The target is an NADPH-dependent FMN reductase from Chitinophaga.

Target sequence: MSILLLAGSNSQQSINQSLAATVAGMLPAMEHTLLSLRDFPLPMYSPDEEKEQGIPENVFRLKEILDSASGLVVAVPEHNGSVPAFFKNTLDWISRAARNYRILSNKPVLLLSASPGGGGTIAITHAEVILQRLGATITGKFTVSYFFQHAEIHQSAAVFKEPALQEQLAAAVAQFVDHLKMKTA

Starting minibinder sequence: MKRKYKGKIIKILKSEKSDDYFLTILATYIDENGKEKEQVFNFKAPEKNLEKSLKEFLEEGNIELIKEQ

The predicted pose of the binder on its target:
Amino acid sequence: MSILLLAGSNSQQSINQSLAATVAGMLPAMEHTLLSLRDFPLPMYSPDEEKEQGIPENVFRLKEILDSASGLVVAVPEHNGSVPAFFKNTLDWISRAARNYRILSNKPVLLLSASPGGGGTIAITHAEVILQRLGATITGKFTVSYFFQHAEIHQSAAVFKEPALQEQLAAAVAQFVDHLKMKTA
Amino acid sequence: MKRKYKGKIIKILKSEKSDDYFLTILATYIDENGKEKEQVFNFKAPEKNLEKSLKEFLEEGNIELIKEQ
């Protein structure tokens, strides 16, 4: 049983990557990997690009990591009322390498979103639709708007100032973990 | 990942709805390149079970609390 955690961000100083790191810190008893999509650059997907250059090696690397994971924690920022373009692009490429199945078929997913402003909810809604179409089971959702009013970043992880948000996140993580344990029982 | 961590508690929050406490532990480890790195752990337990649950959490995470700081 292994958990893959990542942000849908390509920024070096991503608050969503920090939120994913916070969740990783709640899982010391479980095998997990905190992944940075910055390590897997990809060209813009198009049918012509695939035909002429083939599927990039980074797609197969990501596919292998996704296939081996028992569940995913995805922290998605909100860009222009939706998920980031590069995040959608990564999913588009990965689906091209997944033969005879949906890449996230029967894969439990915990969705998170942190925003420095009022956003997050729309990105979560869009991500849920996208990932469910790829086969995911969304076990829970957590959103924090006005992030820096409620948390600070300490050594690359979000540390919440009040217990209500910490409690909400912990409950979502517990529900996700319970789902993973039911699938392996 | 069987990393060995040394950590200390940097934040304690008390739930407003229950007897639960949330502890944040700042920990250090040596990565695969020999560099010292830091990681944050988050732990929750009710007051009545706090010591036992914390001990289990630290053992499961391979975390040694630093007694001086």

All structures and effects on binding described here come from computational prediction, and none has been measured in the laboratory.

The first design carries G61I in the binder's helix, where the glycine only grazes P28 in a target loop. In simulations of the complex, the G61I variant is predicted to bind more favorably than the starting design, and it becomes the current lead. I61 rests against target P28, while contacts are lost between binder F41 and target G25 and between binder E60 and target A29. The gain probably comes from placing a nonpolar side chain against the proline ring.

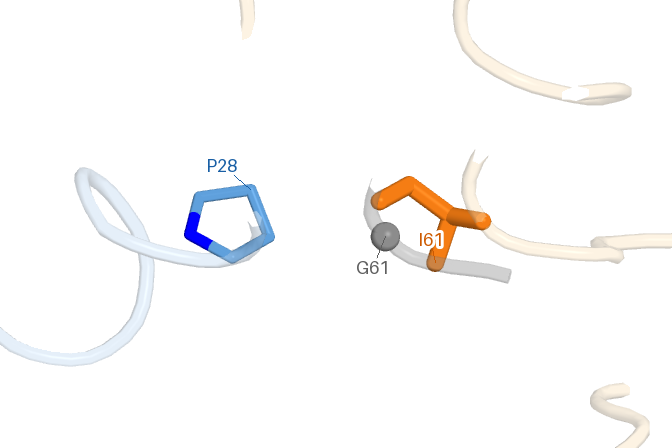
G61I beside target P28, with the old side chain in gray, the new one in orange and target residues in blue, as in all the close-ups. Throughout, dashed lines are the polar contacts of just the one model drawn; the text goes by what most predictions agree on, which may be fewer bonds.

F22Y alters a residue in the binder's second strand that lies against Q166 and E167 of a target helix. What F22Y produces is much weaker predicted binding, and the current lead is retained. The variant cannot be placed on the target with confidence. The added hydroxyl may be hard to accommodate in this version of the binder, but there are no reliable contacts with which to check this.

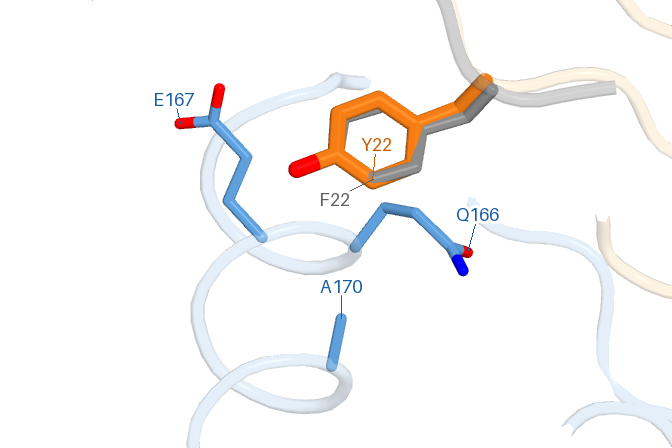
F22Y with target Q166, E167 and A170.

K14W/F22N pairs two replacements: K14, in the binder's first strand, brushes target P163, and F22 covers target Q166 and E167. This binder is predicted to be far looser than the current lead and is dropped. No dependable complex emerges. Asparagine gives up a broad aromatic face and tryptophan adds bulk at the margin of the interface, so either could be responsible.

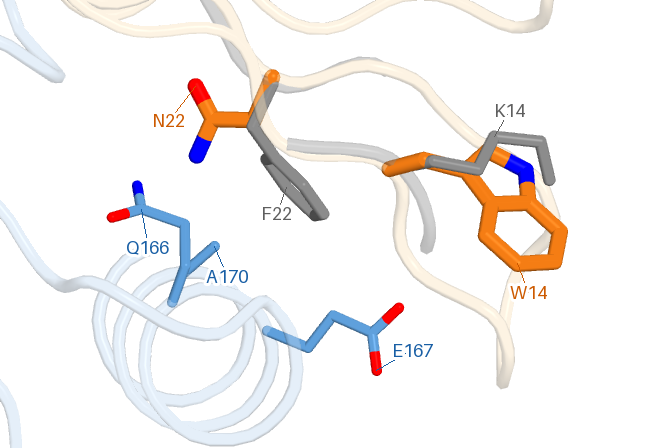
K14W/F22N, overlaid on the pose of the current lead, with target Q166, E167 and A170.

F41L changes a residue in the binder's third strand whose ring leans on target P28. The F41L variant is computed to bind more favorably than the current lead and takes its place. L41 makes only light contact with target G25 and P28, so the contacts do not explain the gain. Possibly a smaller hydrophobic side chain lets the strand settle more easily beside the target.

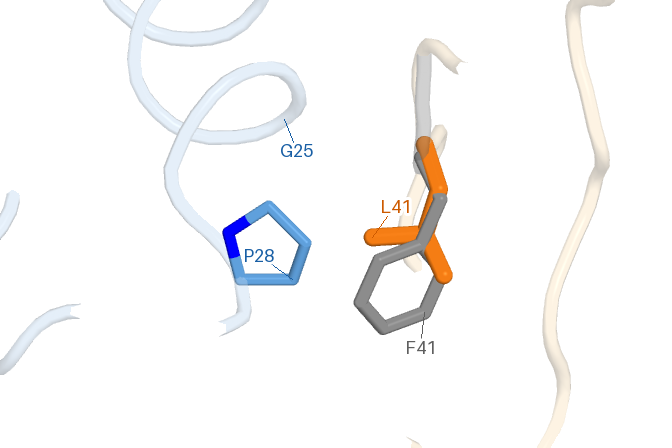
F41L with target G25 and P28.

L13H replaces a leucine in the binder's first strand that sits against target E162 and P163. The computed result is weaker binding, and the replacement is not kept. H13 contacts target P163, Q166 and E167 and forms a hydrogen bond to E167. Binder V40 also reaches target V159, and binder N42 hydrogen-bonds to target Q166. However, binder K11, E16 and F22 lose contact with target V159, P163 and Q166, respectively. The new hydrogen bonds apparently fail to repay the loss of leucine's nonpolar fit and the rearrangement around it.

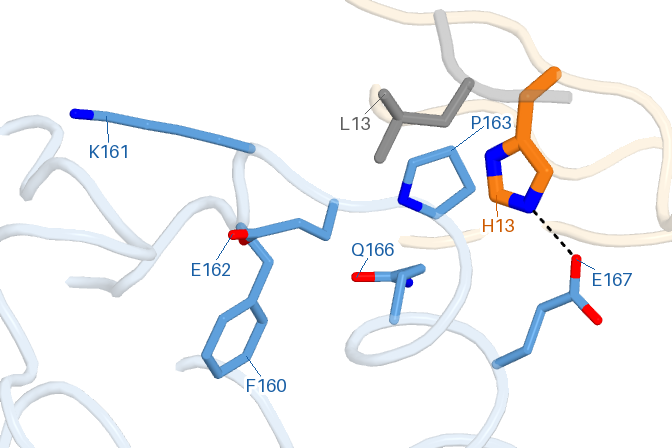
L13H with target F160, K161, E162, P163, Q166 and E167.

V40T affects a valine in the binder's third strand that nestles against the target strand residues H154 and A157. The variant is expected to bind far more loosely than the current lead, which stands. Its position on the target is uncertain. Threonine has nearly the shape of valine but exchanges a methyl group for a hydroxyl, which suggests that this site needs a nonpolar surface.

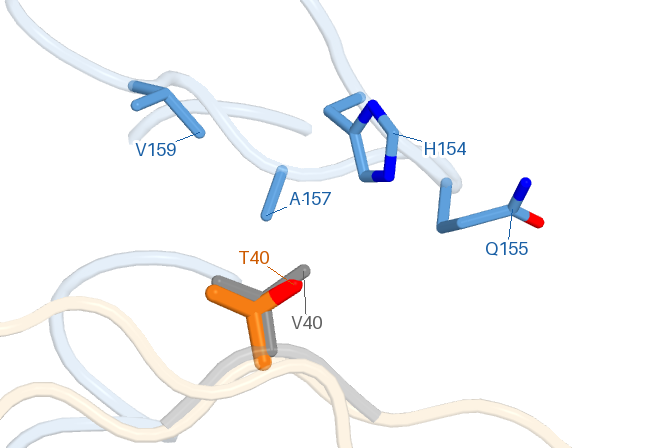
V40T, overlaid on the pose of the current lead, with target H154, Q155, A157 and V159.

In L41Y/I61T, both altered binder residues face the same patch: L41 lightly touches target G25 and P28, and I61 rests on P28. In simulations, this variant is predicted to bind much less favorably than the current lead, and it is set aside. The prediction yields no trustworthy binding mode. Both replacements bring a hydroxyl toward a largely nonpolar surface, and tyrosine also restores a large ring, but their effects cannot be separated.

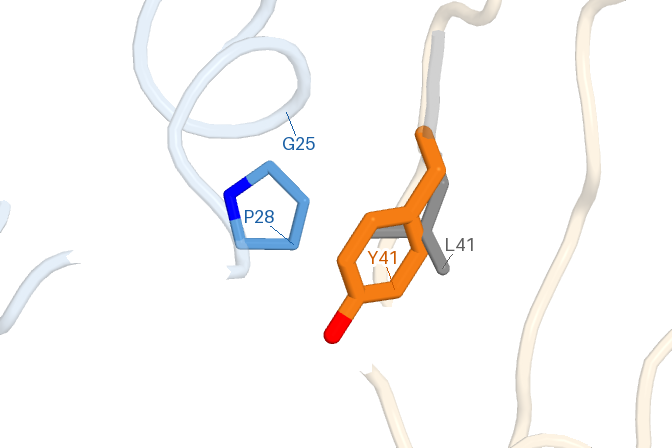
L41Y, from the L41Y/I61T design, with target G25 and P28.

K14R/V40F changes binder K14, at the fringe of target P163, and binder V40, which contacts target H154 and A157. What the pair produces is a large predicted loss of binding, so the current lead is unchanged. The complex is not confidently resolved. Arginine preserves the charge of lysine, making the bulky phenylalanine the likelier cause, although neither is tested alone.

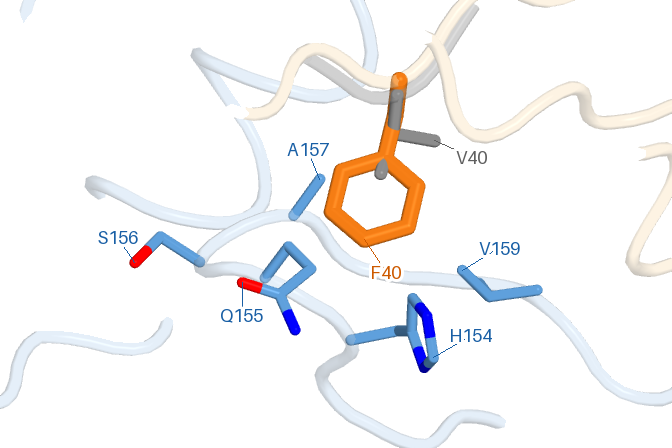
V40F, from the K14R/V40F design overlaid on the pose of the current lead, with target H154, Q155, S156, A157 and V159.

K17L replaces a lysine in a binder loop that lies alongside target E167. The K17L binder is predicted to be looser than the current lead and is not carried forward. L17 still touches target E167, so the difference is plausibly electrostatic: a positive side chain suits the neighborhood of a carboxylate better than a hydrocarbon does.

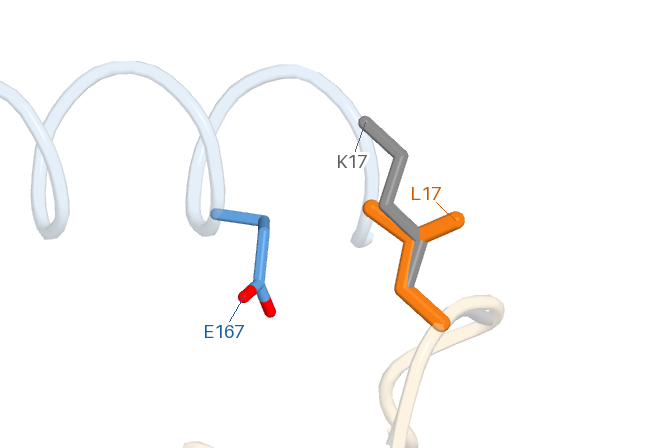
K17L with target E167.

N42V lies in the binder's third strand. The asparagine hydrogen-bonds to the backbone of target T22, contacts target M26 and shares a backbone-to-backbone hydrogen bond with target G25. In the modelled complex, the N42V variant is predicted to bind more favorably, and it becomes the current lead. V42 gives up the bond to T22 but keeps the G25 bond and the M26 contact, and binder F22 now extends to target A170. Valine favors strand conformations and is a good nonpolar partner for methionine, which may outweigh the lost hydrogen bond.

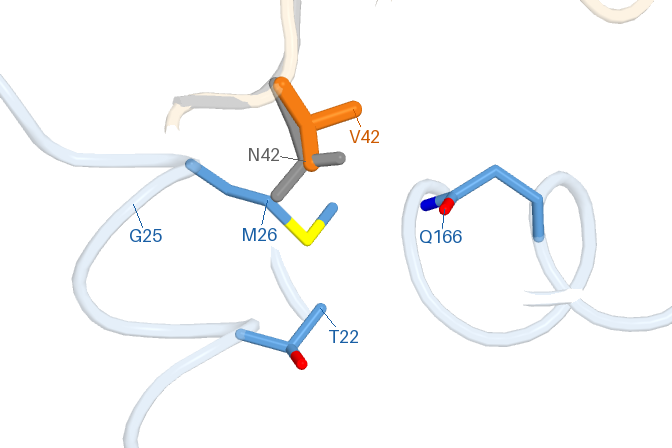
N42V with target T22, G25, M26 and Q166.

L26I/L41K alters L26, which contacts target Q155 from the binder's second strand, and binder L41, which now lies against target G25. The modelled effect is weaker binding, and neither replacement is kept. I26 loses target Q155 and only skims H154, while K41 has little contact with target G25. Both positions appear to fit less closely, so the loss cannot be assigned to either one.

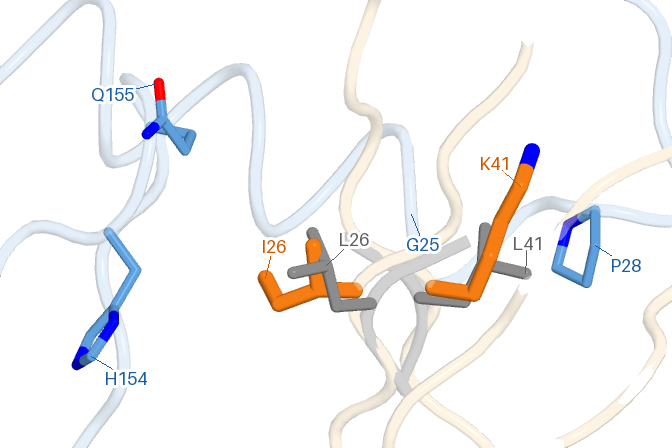
L26I/L41K with target G25, P28, H154 and Q155.

I10Q/F22R replaces I10, which meets target H154 from the binder's first strand, and binder F22, which spans target Q166, E167 and A170. This binder is expected to be far looser than the current lead and is discarded. It adopts no reliable position on the target. Although arginine could in principle pair with target E167, the design turns two hydrophobic interface residues polar, and either change could undermine the fit.

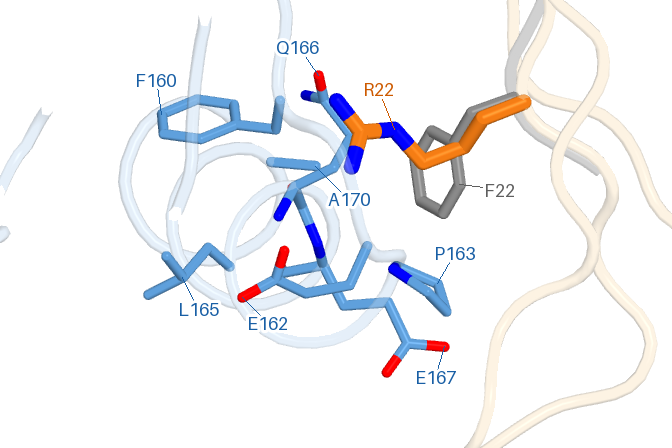
F22R, from the I10Q/F22R design overlaid on the pose of the current lead, with target F160, E162, P163, L165, Q166, E167 and A170.

E60G removes a side chain in the binder's helix that makes only marginal contact with target A29. The E60G variant is computed to bind less favorably than the current lead, which is retained. G60 has no persistent contact with the target. Since little direct contact is lost, the cost may instead reflect glycine's tendency to loosen a helix.

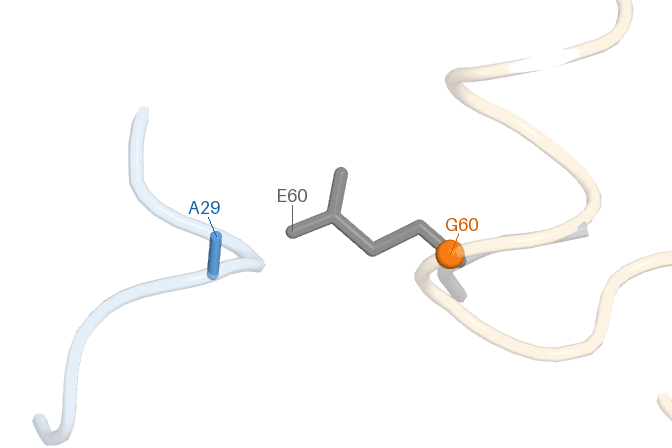
E60G with target A29.

F22Y is next made in a binder that now carries F41L and N42V as well as G61I, and whose F22 covers target Q166, E167 and A170. What it produces here is essentially unaltered predicted binding, and the current lead keeps its phenylalanine. Y22 touches the same target residues. The contrast with the earlier F22Y design suggests that tolerance of the hydroxyl depends on the rest of the binder, perhaps because the intervening replacements seat the ring differently or steady the complex.

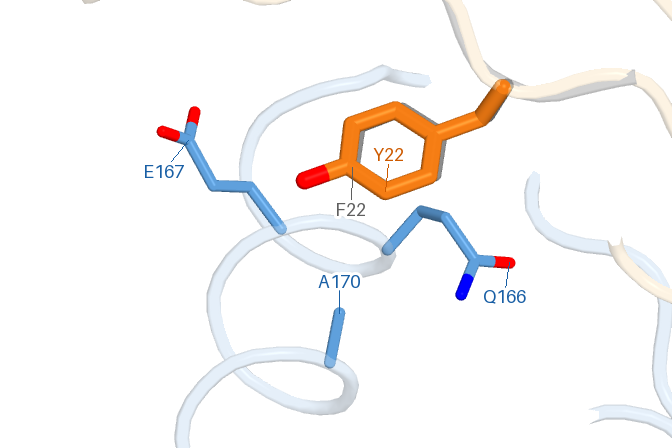
F22Y in the binder carrying F41L/N42V/G61I, with target Q166, E167 and A170.

F43A/I61G shortens F43, a residue in the binder's third strand with no lasting target contact, and returns binder I61, which rests on target P28, to glycine. This binder is predicted to be tighter than the current lead and succeeds it. A43 likewise makes no stable contact, and G61 only brushes target P28 and A29. Elsewhere, binder R3 gains a hydrogen bond to target H32, binder Y5 meets target P28, and binder K11 exchanges its contact with target V159 for a hydrogen bond to the backbone of target F160. Binder L13 loses contact with target Q166, and binder E38 loses its hydrogen bond to target Q155. Removing bulk may let the binder reseat itself, with Y5 taking over at the proline, but neither replacement can be credited alone.

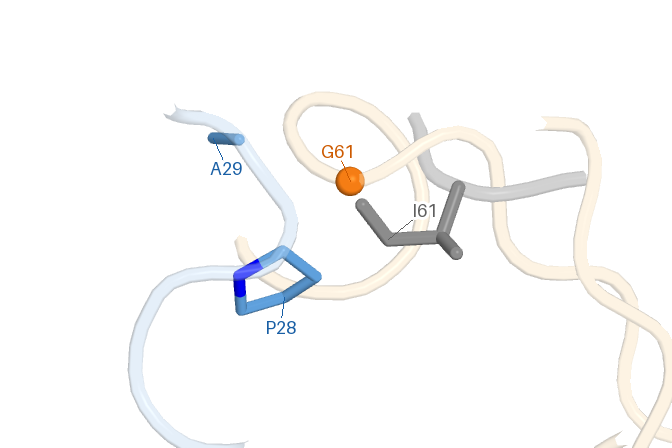
I61G, from the F43A/I61G design, with target P28 and A29.

L26F enlarges the binder leucine that contacts target Q155. In simulations, the L26F variant is predicted to bind more favorably, and it becomes the current lead. F26 lies against both H154 and Q155 of the target, and its broader, flat surface probably covers this edge better. Binder L13 also gains contact with target K161, and binder S18 hydrogen-bonds to target E167. Binder D20 comes close to the same glutamate, a like-charge pairing that is presumably unfavorable.

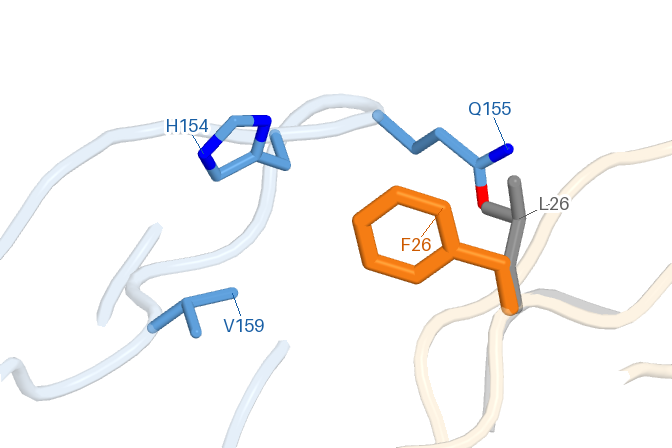
L26F with target H154, Q155 and V159.

This design, L26F/F41L/N42V/F43A relative to the starting binder, is the best overall. It is predicted to bind far more favorably than the start, and its interface is modelled with confidence.

Final minibinder sequence: MKRKYKGKIIKILKSEKSDDYFLTIFATYIDENGKEKEQVLVAKAPEKNLEKSLKEFLEEGNIELIKEQ

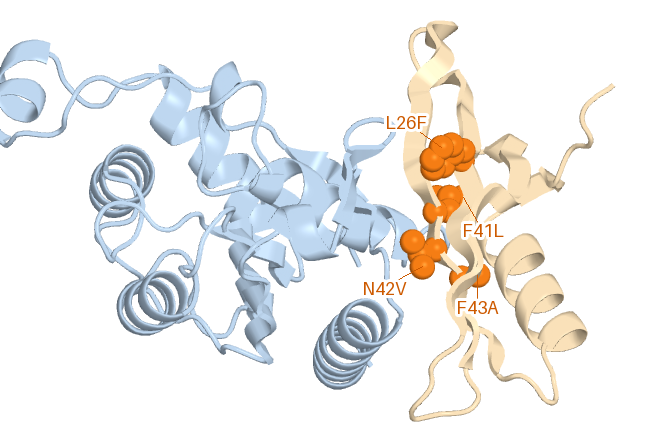
The whole final complex, with the target in pale blue, the binder in pale orange and side chains that differ from the start as orange spheres.

For this target, the predictions favor a binder sheet with mostly nonpolar side chains at the center of the interface. Binder position 22 suits an aromatic ring against target Q166, E167 and A170, with phenylalanine more dependable than tyrosine. Position 26 prefers phenylalanine beside target H154 and Q155, position 40 a compact, nonpolar valine at target A157, and position 13 leucine against target P163. Leucine at binder position 41 and valine at 42 suit target G25 and M26, where the binder's backbone also hydrogen-bonds to G25. Target P28 is covered by binder Y5, F57 and I63 in the final design, which has small residues at 43 and 61, a pairing tested only as a unit.

Polar residues are favored around the rim, where binder S15 and S18 hydrogen-bond to target E167, R3 and Q39 to target H32, and K11 to the backbone of target F160. The predictions argue against threonine at binder position 40, histidine at 13, leucine in place of K17 and glycine at 60. On the weaker evidence of paired replacements, they also disfavor a bulky ring at 40 and polar or charged residues at 10, 22 and 41.